An arginine at the end of a short helix marks this site, with a leucine beside it and a histidine in the loop just beyond. It belongs to the target, an Immunity protein 35 domain-containing protein from an Armatimonadota bacterium.

Target sequence: MDETSPAVVGPVFRVTVPVTEKAAYDAVAEYLAHRTQHMELVIHQKPEFGLWIYYYQSAKYLRTHDISWALAGNGPILLDVTTGEAFLTGTAEPPAHYIAAYIRSRASKNGAVLGTDTMLGK

Starting nanobody sequence: QVQLVESGGGLVQAGGSLRLSCAASGSLDNVLMKGWYRQAPGKERELVAAIFIDGSTDYADSVKGRFTISRDNAKNTVYLQMNSLKPEDTAVYYCNFNDLGFSGGLYVVVEYWGKGTPVTVSS

Predicted structure:
């Protein structure tokens, strides 16, 4: 059992910082349009934990409830608003798993280098 | 448990108007679409109108220009304004919320349905 498996793949693209909701949404939508060969998608942008999280599914699946139109492998996209970098998640685990793994990975890298005044450097 | 409760149906003369309401009890995390479906006796259920999370809408051809879907996200409610009603609009109207859930390693639609509200349009 691999407890250190990479949680996310990427970055798969970057949005110019400072990131706006519209610029981020448009970049994600453009990326997904190419990835899905222009399938009609519904995309829901949610802010969580210093990230913008993009859940998505086929509009036709939503309208018809016919699972034959369902998009598979549609783990949410994570966009880090501080860097503008976007990452893919998987579907082997719940979304909270990938989000937490990303945040731990980012903190490990940044914490080792920076040390914050609020925690250690006072 | 989330429950959807429709209201606003009834008997109306052709050319009249009705406004349907549907409110959700409970919390839903990731609703991508809210919609109205209808089923007339002896017919298949059909989509009447949908409103997606981004505010875009979709209508059956038979109701375009006469029906308008709208929502109040703070109240977790969806509405259907039905104008210029015709006898062919007679059906039971069902509201539907489509939540995106994670189940068994998949991101699937979790369907929530109301029990339906009858609409009868007399000539």
């Amino acid at each position: 059992m691999d407890e250190t498996s990479p949680a996310v793949v990427g970055p798969v693209f970057r949005v110019t910082v400072p990131v706006t909701e519209k610029a981020a949404y448009d970049a994600v939508a453009e990326y997904l349009a190419h990835r899905t060969q222009h399938m009609e998608l519904v995309i829901h942008q949610k802010p969580e934990f210093g990230l913008w999280i993009y859940y998505y599914q086929s509009a036709k699946y939503l309208r018809t409830h016919d699972i034959s139109w369902a998009l598979a492998g549609n783990g949410p996209i994570l966009l880090d608003v501080t860097t503008g970098e976007a990452f893919l998640t998987g579907t082997a685990e719940p979304p909270a798993h990938y989000i937490a793994a990303y945040i731990r990975s980012r903190a490990s890298k940044n914490g080792a280098v920076l040390g914050t005044d609020t925690m250690l450097g006072k | 448990q989330v429950q959807l409760v429709e209201s606003g149906g009834g008997l109306v003369q052709a050319g009249g108007s009705l406004r349907l309401s549907c409110a959700a009890s409970g919390s839903l995390d990731n609703v991508l679409m809210k919609g109205w479906y209808r089923q007339a006796p002896g017919k298949e259920r059909e989509l009447v109108a949908a409103i997606f999370i981004d505010g875009s809408t979709d209508y059956a051809d038979s109701v375009k220009g006469r029906f308008t879907i709208s929502r109040d996200n703070a109240k977790n409610t969806v509405y259907l304004q039905m104008n210029s009603l015709k006898p062919e609009d007679t059906a039971v109207y069902y509201c539907n919320f489509n939540d995106l859930g994670f189940s068994g390693g998949l991101y699937v639609v979790v369907e929530y349905w109301g029990k339906g509200t009858p609409v009868t349009v007399s000539s």

Residues are numbered sequentially along each chain, without an antibody numbering scheme, and CDR1, CDR2 and CDR3 are the nanobody's binding loops. All structures and binding effects here are computed estimates that only experiments could confirm. Each step modifies the reference, meaning the best design so far, beginning with the starting nanobody.

## Step 1: Larger residues in CDR3

Problem: What happens when the binder's CDR3 gains bulk through p.Leu100Phe and p.Gly105Leu?

Solution: The pair scores below the reference. Leu100 originally rests against target Gln57, while Gly105 only grazes target Thr91. The variant cannot be placed reliably, so crowding is a guess, and neither substitution can be blamed alone.

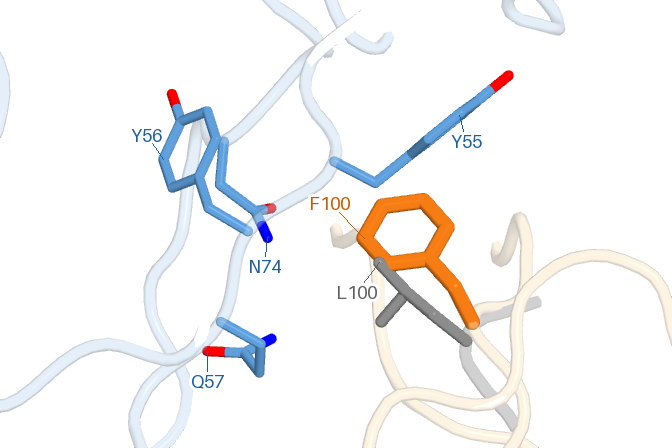
The p.Leu100Phe site, with the old side chain in gray, the new one in orange, and target Tyr55, Tyr56, Gln57 and Asn74 in blue. In every panel, a dashed line is a polar contact in that particular model; the text counts only contacts that most of the models share.

## Step 2: Ring to amide

Problem: How does the binder fare with p.Phe102Gln in CDR3?

Solution: It scores below the reference. Phe102 lies against target Thr91, Glu93, Pro94 and Pro95. Glutamine's contacts are uncertain, but a flexible polar chain probably covers the proline rings less well than a flat aromatic face.

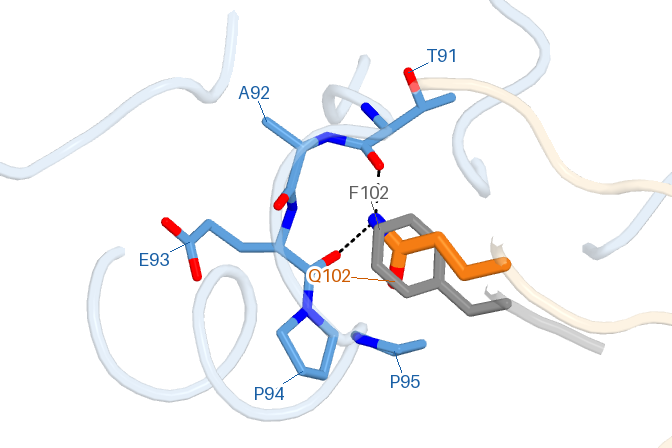
The p.Phe102Gln substitution beside target residues Thr91 through Pro95.

## Step 3: Glycine at 109

Problem: What follows from p.Val109Gly, which removes a side chain from the binder's CDR3?

Solution: The design scores far below the reference. Val109 nestles against target Tyr61 and Leu62, and its backbone hydrogen-bonds to Tyr61. No dependable complex emerges with glycine, which plausibly gives up the packing and loosens that backbone.

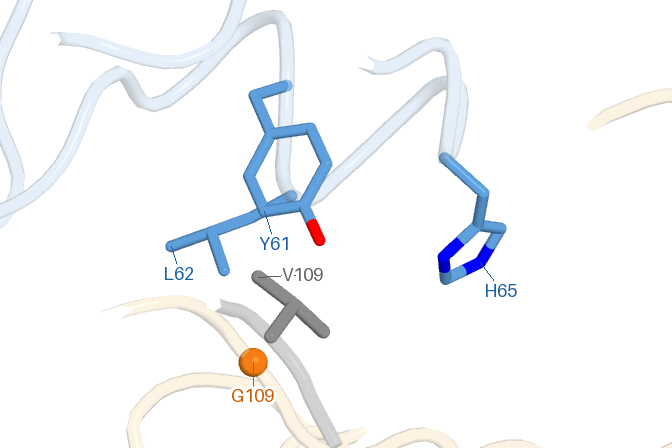
The p.Val109Gly site with target Tyr61, Leu62 and His65.

## Step 4: Tryptophan in CDR1

Problem: How does a large aromatic, introduced by p.Asn30Trp, suit the binder's CDR1?

Solution: Tryptophan scores far below the reference. Asn30 hydrogen-bonds to target His44 and touches target Tyr55. The double ring may be too large for this space, though its placement is unresolved.

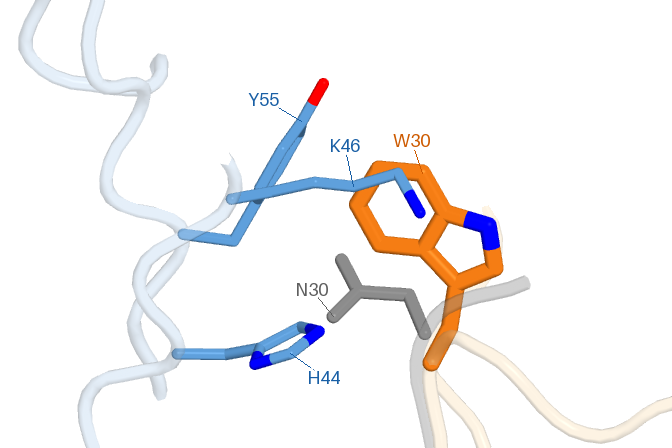
The p.Asn30Trp substitution near target His44, Lys46 and Tyr55.

## Step 5: A ring and a charge

Problem: What results from combining p.Met33Tyr in the binder's CDR1 with p.Val108Glu in CDR3?

Solution: Together they score far below the reference. Met33 fits against target Leu62 and Arg63, whereas Val108 hardly reaches target Tyr61. A rigid ring may fit less well than pliable methionine, but the variant's geometry is uncertain and the new charge could also matter.

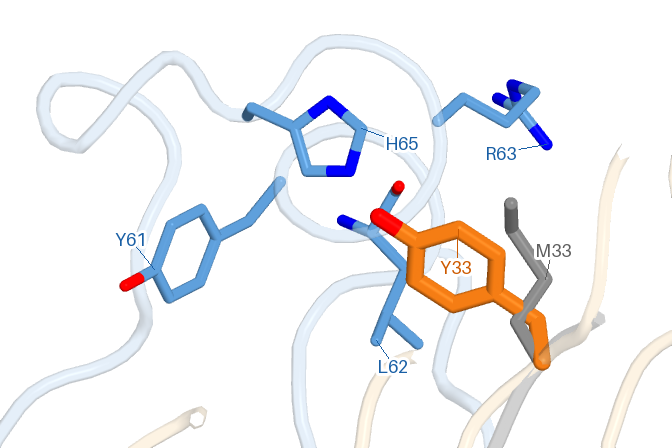
The p.Met33Tyr site, overlaid on the earlier design's pose, with target Tyr61, Leu62, Arg63 and His65.

## Step 6: Positions 52 and 109

Problem: How does the binder respond when p.Phe52Tyr in CDR2 accompanies p.Val109Gly?

Solution: This combination scores far below the reference. Phe52 contacts target Val42 and Arg63, and Val109 contacts target Tyr61 and Leu62; the new arrangement is unclear. Since the glycine causes a large drop alone, this step says little about tyrosine.

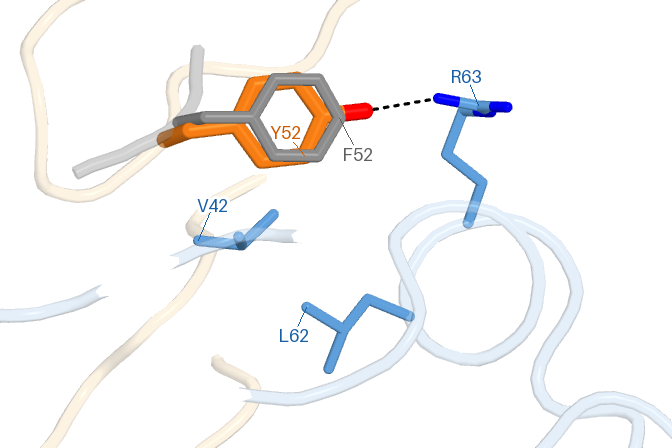
The p.Phe52Tyr substitution with target Val42, Leu62 and Arg63.

## Step 7: A longer amide

Problem: What does one extra methylene group do in p.Asn98Gln, in the binder's CDR3?

Solution: The longer amide scores far below the reference. Asn98 sits against target Leu62 and hydrogen-bonds to its backbone and to target His65. Such bonds need precise distances, so glutamine may overshoot, although no trustworthy structure shows this.

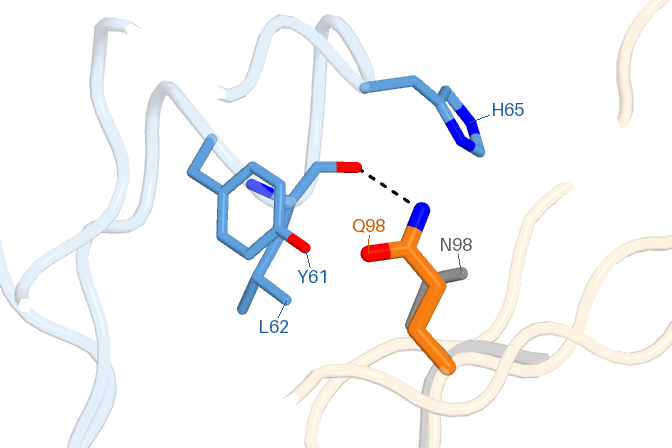
The p.Asn98Gln site facing target Tyr61, Leu62 and His65.

## Step 8: Positions 98 and 111

Problem: What if the binder's CDR3 becomes less polar through p.Asn98Leu and p.Glu111Gln?

Solution: The result scores far below the reference, with no settled binding geometry. Leucine cannot supply Asn98's side-chain hydrogen bonds, a likely cost given the previous step. Glu111 leans on target His65, so its replacement may contribute too.

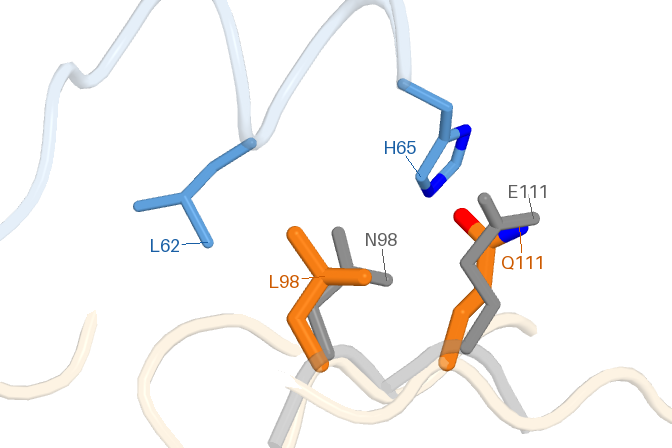
The p.Asn98Leu and p.Glu111Gln substitutions, overlaid on the earlier design's pose, with target Leu62 and His65.

## Step 9: Serine at 102

Problem: How does a small polar residue perform in the binder's CDR3, through p.Phe102Ser?

Solution: Serine scores below the reference. Its contacts cannot be assigned, but it offers little surface to replace the ring lying on target Pro94 and Pro95. Together with the glutamine result, this suggests a preference for a broad nonpolar partner.

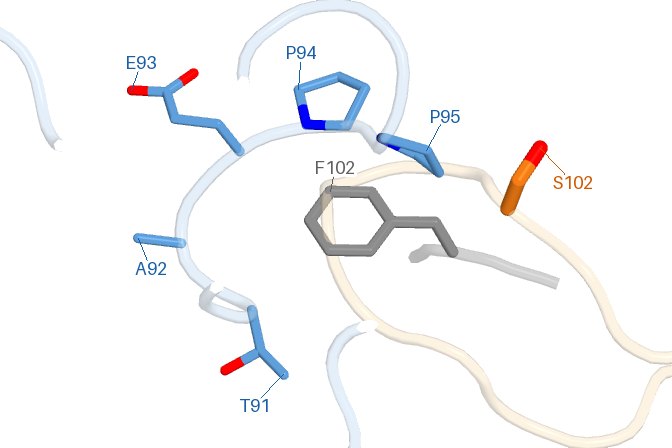
The p.Phe102Ser site alongside target residues Thr91 through Pro95.

## Step 10: Positions 107 and 111

Problem: What comes of p.Tyr107Trp and p.Glu111Asp, which enlarge an aromatic and shorten an acid in the binder's CDR3?

Solution: The variant scores far below the reference. Tyr107 lies among target Tyr55, Asn74, Gly75, Pro76, Thr91 and Pro95, with its backbone bonded to target Gln57. Tryptophan may overfill that space, or aspartate may fall short of target His65; the modelled complex is too uncertain to decide.

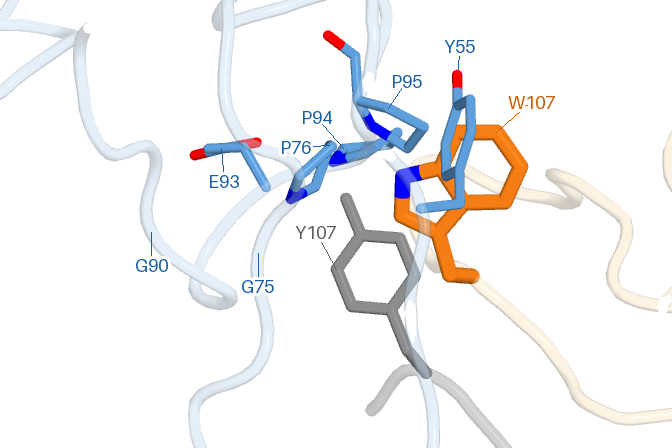
The p.Tyr107Trp site, overlaid on the earlier design's pose, with target residues including Tyr55, Pro76 and Pro95.

## Step 11: A hydroxyl in CDR2

Problem: What is the effect of p.Ile53Thr in the binder's CDR2?

Solution: Threonine scores above the reference and is carried forward. Like isoleucine, it is branched and rests on target His44, but it also hydrogen-bonds to that residue. Binder Asn30 loses its own bond to His44, suggesting that position 53 is the better placed polar partner.

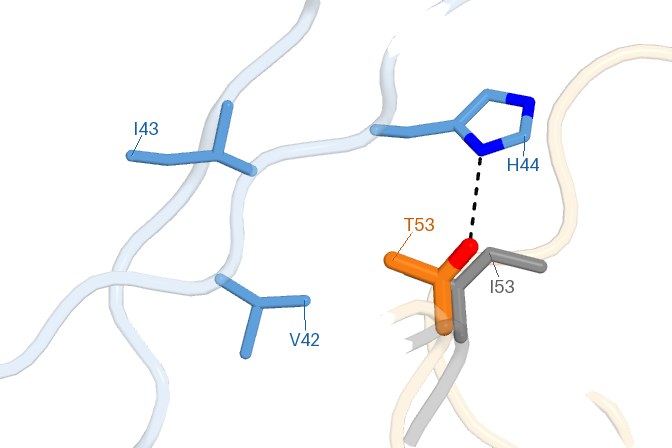
The p.Ile53Thr substitution beside target Val42, Ile43 and His44.

## Step 12: Isoleucine at 108

Problem: What does an added carbon do in p.Val108Ile, in the binder's CDR3?

Solution: It scores about level with the reference, so valine stays. Either residue merely brushes target Tyr61, apparently leaving the extra carbon little to do.

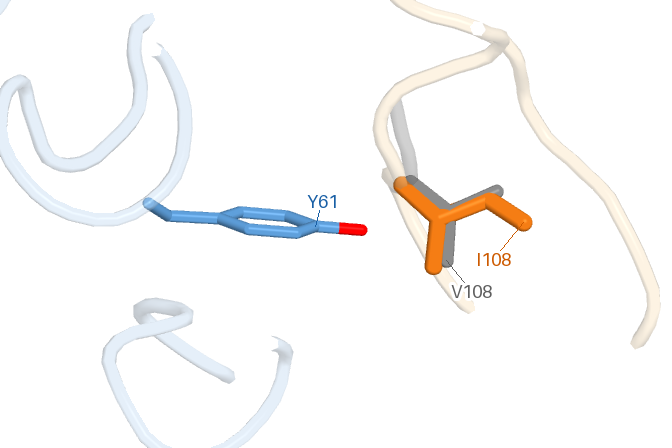
The p.Val108Ile site with target Tyr61.

## Step 13: Isoleucine in CDR1

Problem: How does the binder fare when p.Asn30Ile makes CDR1 more hydrophobic?

Solution: This design scores above the reference and replaces it. With Thr53 present, Asn30 touches target His44 and Tyr55 without a hydrogen bond. Isoleucine keeps those contacts and reaches target Lys46, so a moderate nonpolar chain seems to suit what is now a packing role. Elsewhere, binder Leu32 gains contact with target Val42, and binder Leu100 leaves target Gln57.

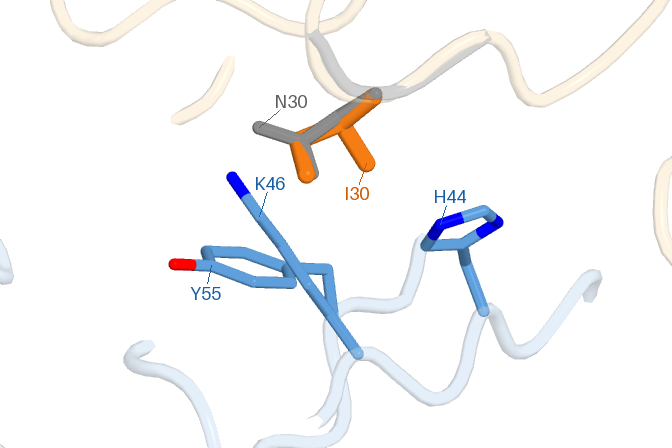
The p.Asn30Ile substitution among target His44, Lys46 and Tyr55.

## Step 14: Positions 52 and 54

Problem: What happens when p.Phe52Tyr is paired with p.Asp54Asn in the binder's CDR2?

Solution: The pair scores above the reference, and both are kept. Tyr52 stays against target Val42 and adds a hydrogen bond to target Arg63, while residue 54 only skims target Tyr25 before and after. The new bond is a plausible cause, but removing a negative charge may also help. The gain comes despite binder Asp58 now lying near the similarly charged target Glu40.

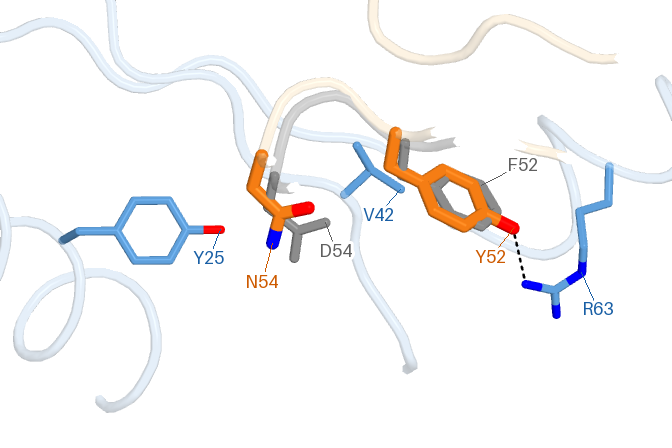
The p.Phe52Tyr and p.Asp54Asn substitutions with target Tyr25, Val42 and Arg63.

## Step 15: Exchanging polarity

Problem: How do p.Leu32His in the binder's CDR1 and p.Glu111Leu in CDR3 perform together?

Solution: They score far below the reference. Leu32 covers the nonpolar target residues Val42 and Leu62, and Glu111 meets target His65. Burying a polar ring or removing the histidine's acidic neighbour could each be costly, but the new contacts remain unknown.

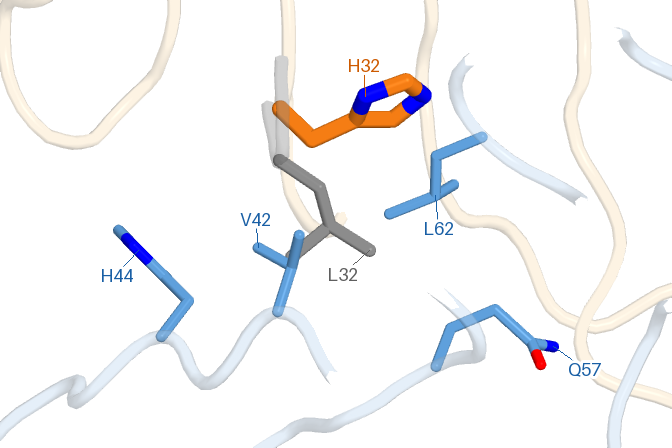
The p.Leu32His site with target Val42, His44, Gln57 and Leu62.

## Step 16: Proline at 109

Problem: What follows when p.Val109Pro stiffens the binder's CDR3?

Solution: Proline scores far below the reference. It still touches target Tyr61, but lacks a backbone NH and loses valine's hydrogen bond there, along with the packing on target Leu62. Binder Asn98 loses its bonds to target Leu62 and His65, and binder Asn96 its bond to His65. New bonds to His65 from binder Tyr37 and Glu111 apparently do not compensate.

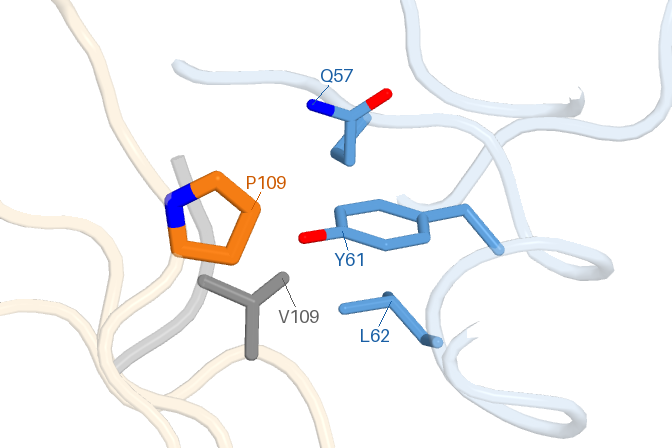
The p.Val109Pro substitution near target Gln57, Tyr61 and Leu62.

## Step 17: Positions 103 and 106

Problem: What do p.Ser103Arg and p.Leu106Ser do in the middle of the binder's CDR3?

Solution: The variant scores above the reference, and both substitutions are retained. Neither old residue contacts the target steadily, nor does Arg103, and Ser106 just grazes target Thr91, so direct contacts do not explain the gain. The loop may settle differently: binder Tyr107 gains a hydrogen bond to the backbone of target Glu93, and binder Phe102 trades target Thr91 for Ala92. Meanwhile, binder Ile30 leaves target Lys46, and binder Asn98 loses its bond to target His65.

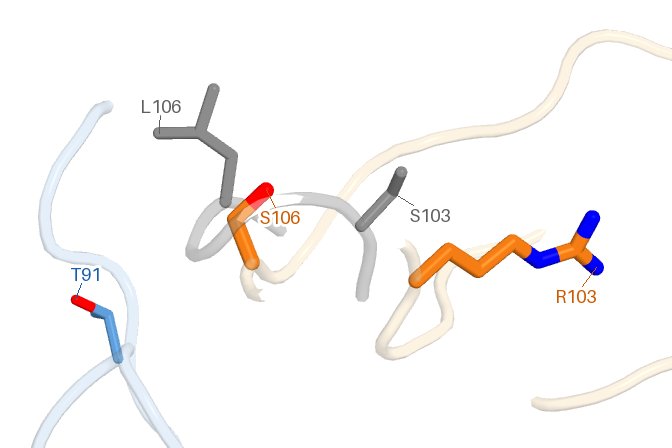
The p.Ser103Arg and p.Leu106Ser substitutions with target Thr91.

## Step 18: A longer acid

Problem: How does p.Asp58Glu in the binder's CDR2 compare?

Solution: The two acids score about the same, and aspartate remains. Both form a salt bridge with target Arg63 and sit near the negative target Glu40. Glutamate adds packing against Arg63, but the charge balance seems unchanged.

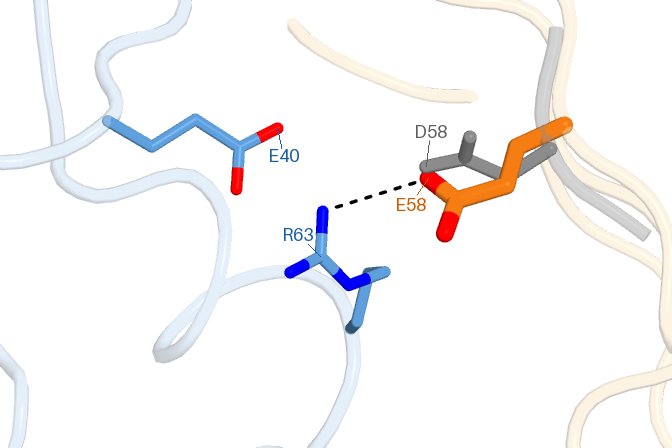
The p.Asp58Glu site with target Glu40 and Arg63.

## What the predictions favor

The best design comes from step 17 and scores far above the start. It carries p.Asn30Ile, p.Phe52Tyr, p.Ile53Thr, p.Asp54Asn, p.Ser103Arg and p.Leu106Ser.

Final sequence: QVQLVESGGGLVQAGGSLRLSCAASGSLDIVLMKGWYRQAPGKERELVAAIYTNGSTDYADSVKGRFTISRDNAKNTVYLQMNSLKPEDTAVYYCNFNDLGFRGGSYVVVEYWGKGTPVTVSS

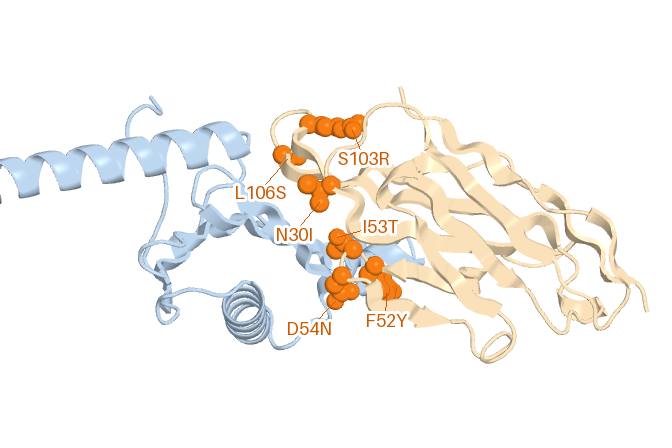
The whole final complex, with the target in pale blue, the binder in pale orange, and side chains that differ from the start as orange spheres.

The predictions favor a binder that surrounds target Leu62, Arg63 and His65. Binder Leu32, Met33 and Val109 give Leu62 nonpolar cover, while the short amide of Asn98 bonds to its backbone. Arg63 takes an acid at binder position 58 and hydrogen bonds from Tyr52 and, at its backbone, framework Tyr37. His65 meets binder Tyr37, Glu111 and Trp113.

On the flanks, target His44 is best served by a small hydrogen-bonding residue at binder position 53, together with a moderate hydrophobic one at 30. The target stretch around Pro94 and Pro95 is matched by the binder's aromatic Phe102 and Tyr107.

For predicted binding, avoid glycine or proline at binder position 109, tryptophan at 30, a longer amide at 98, and glutamine or serine at 102. Substitutions at 32, 33, 100, 105, 107 and 111, and an acid at 108, also call for caution, although the evidence against them comes only from pairs.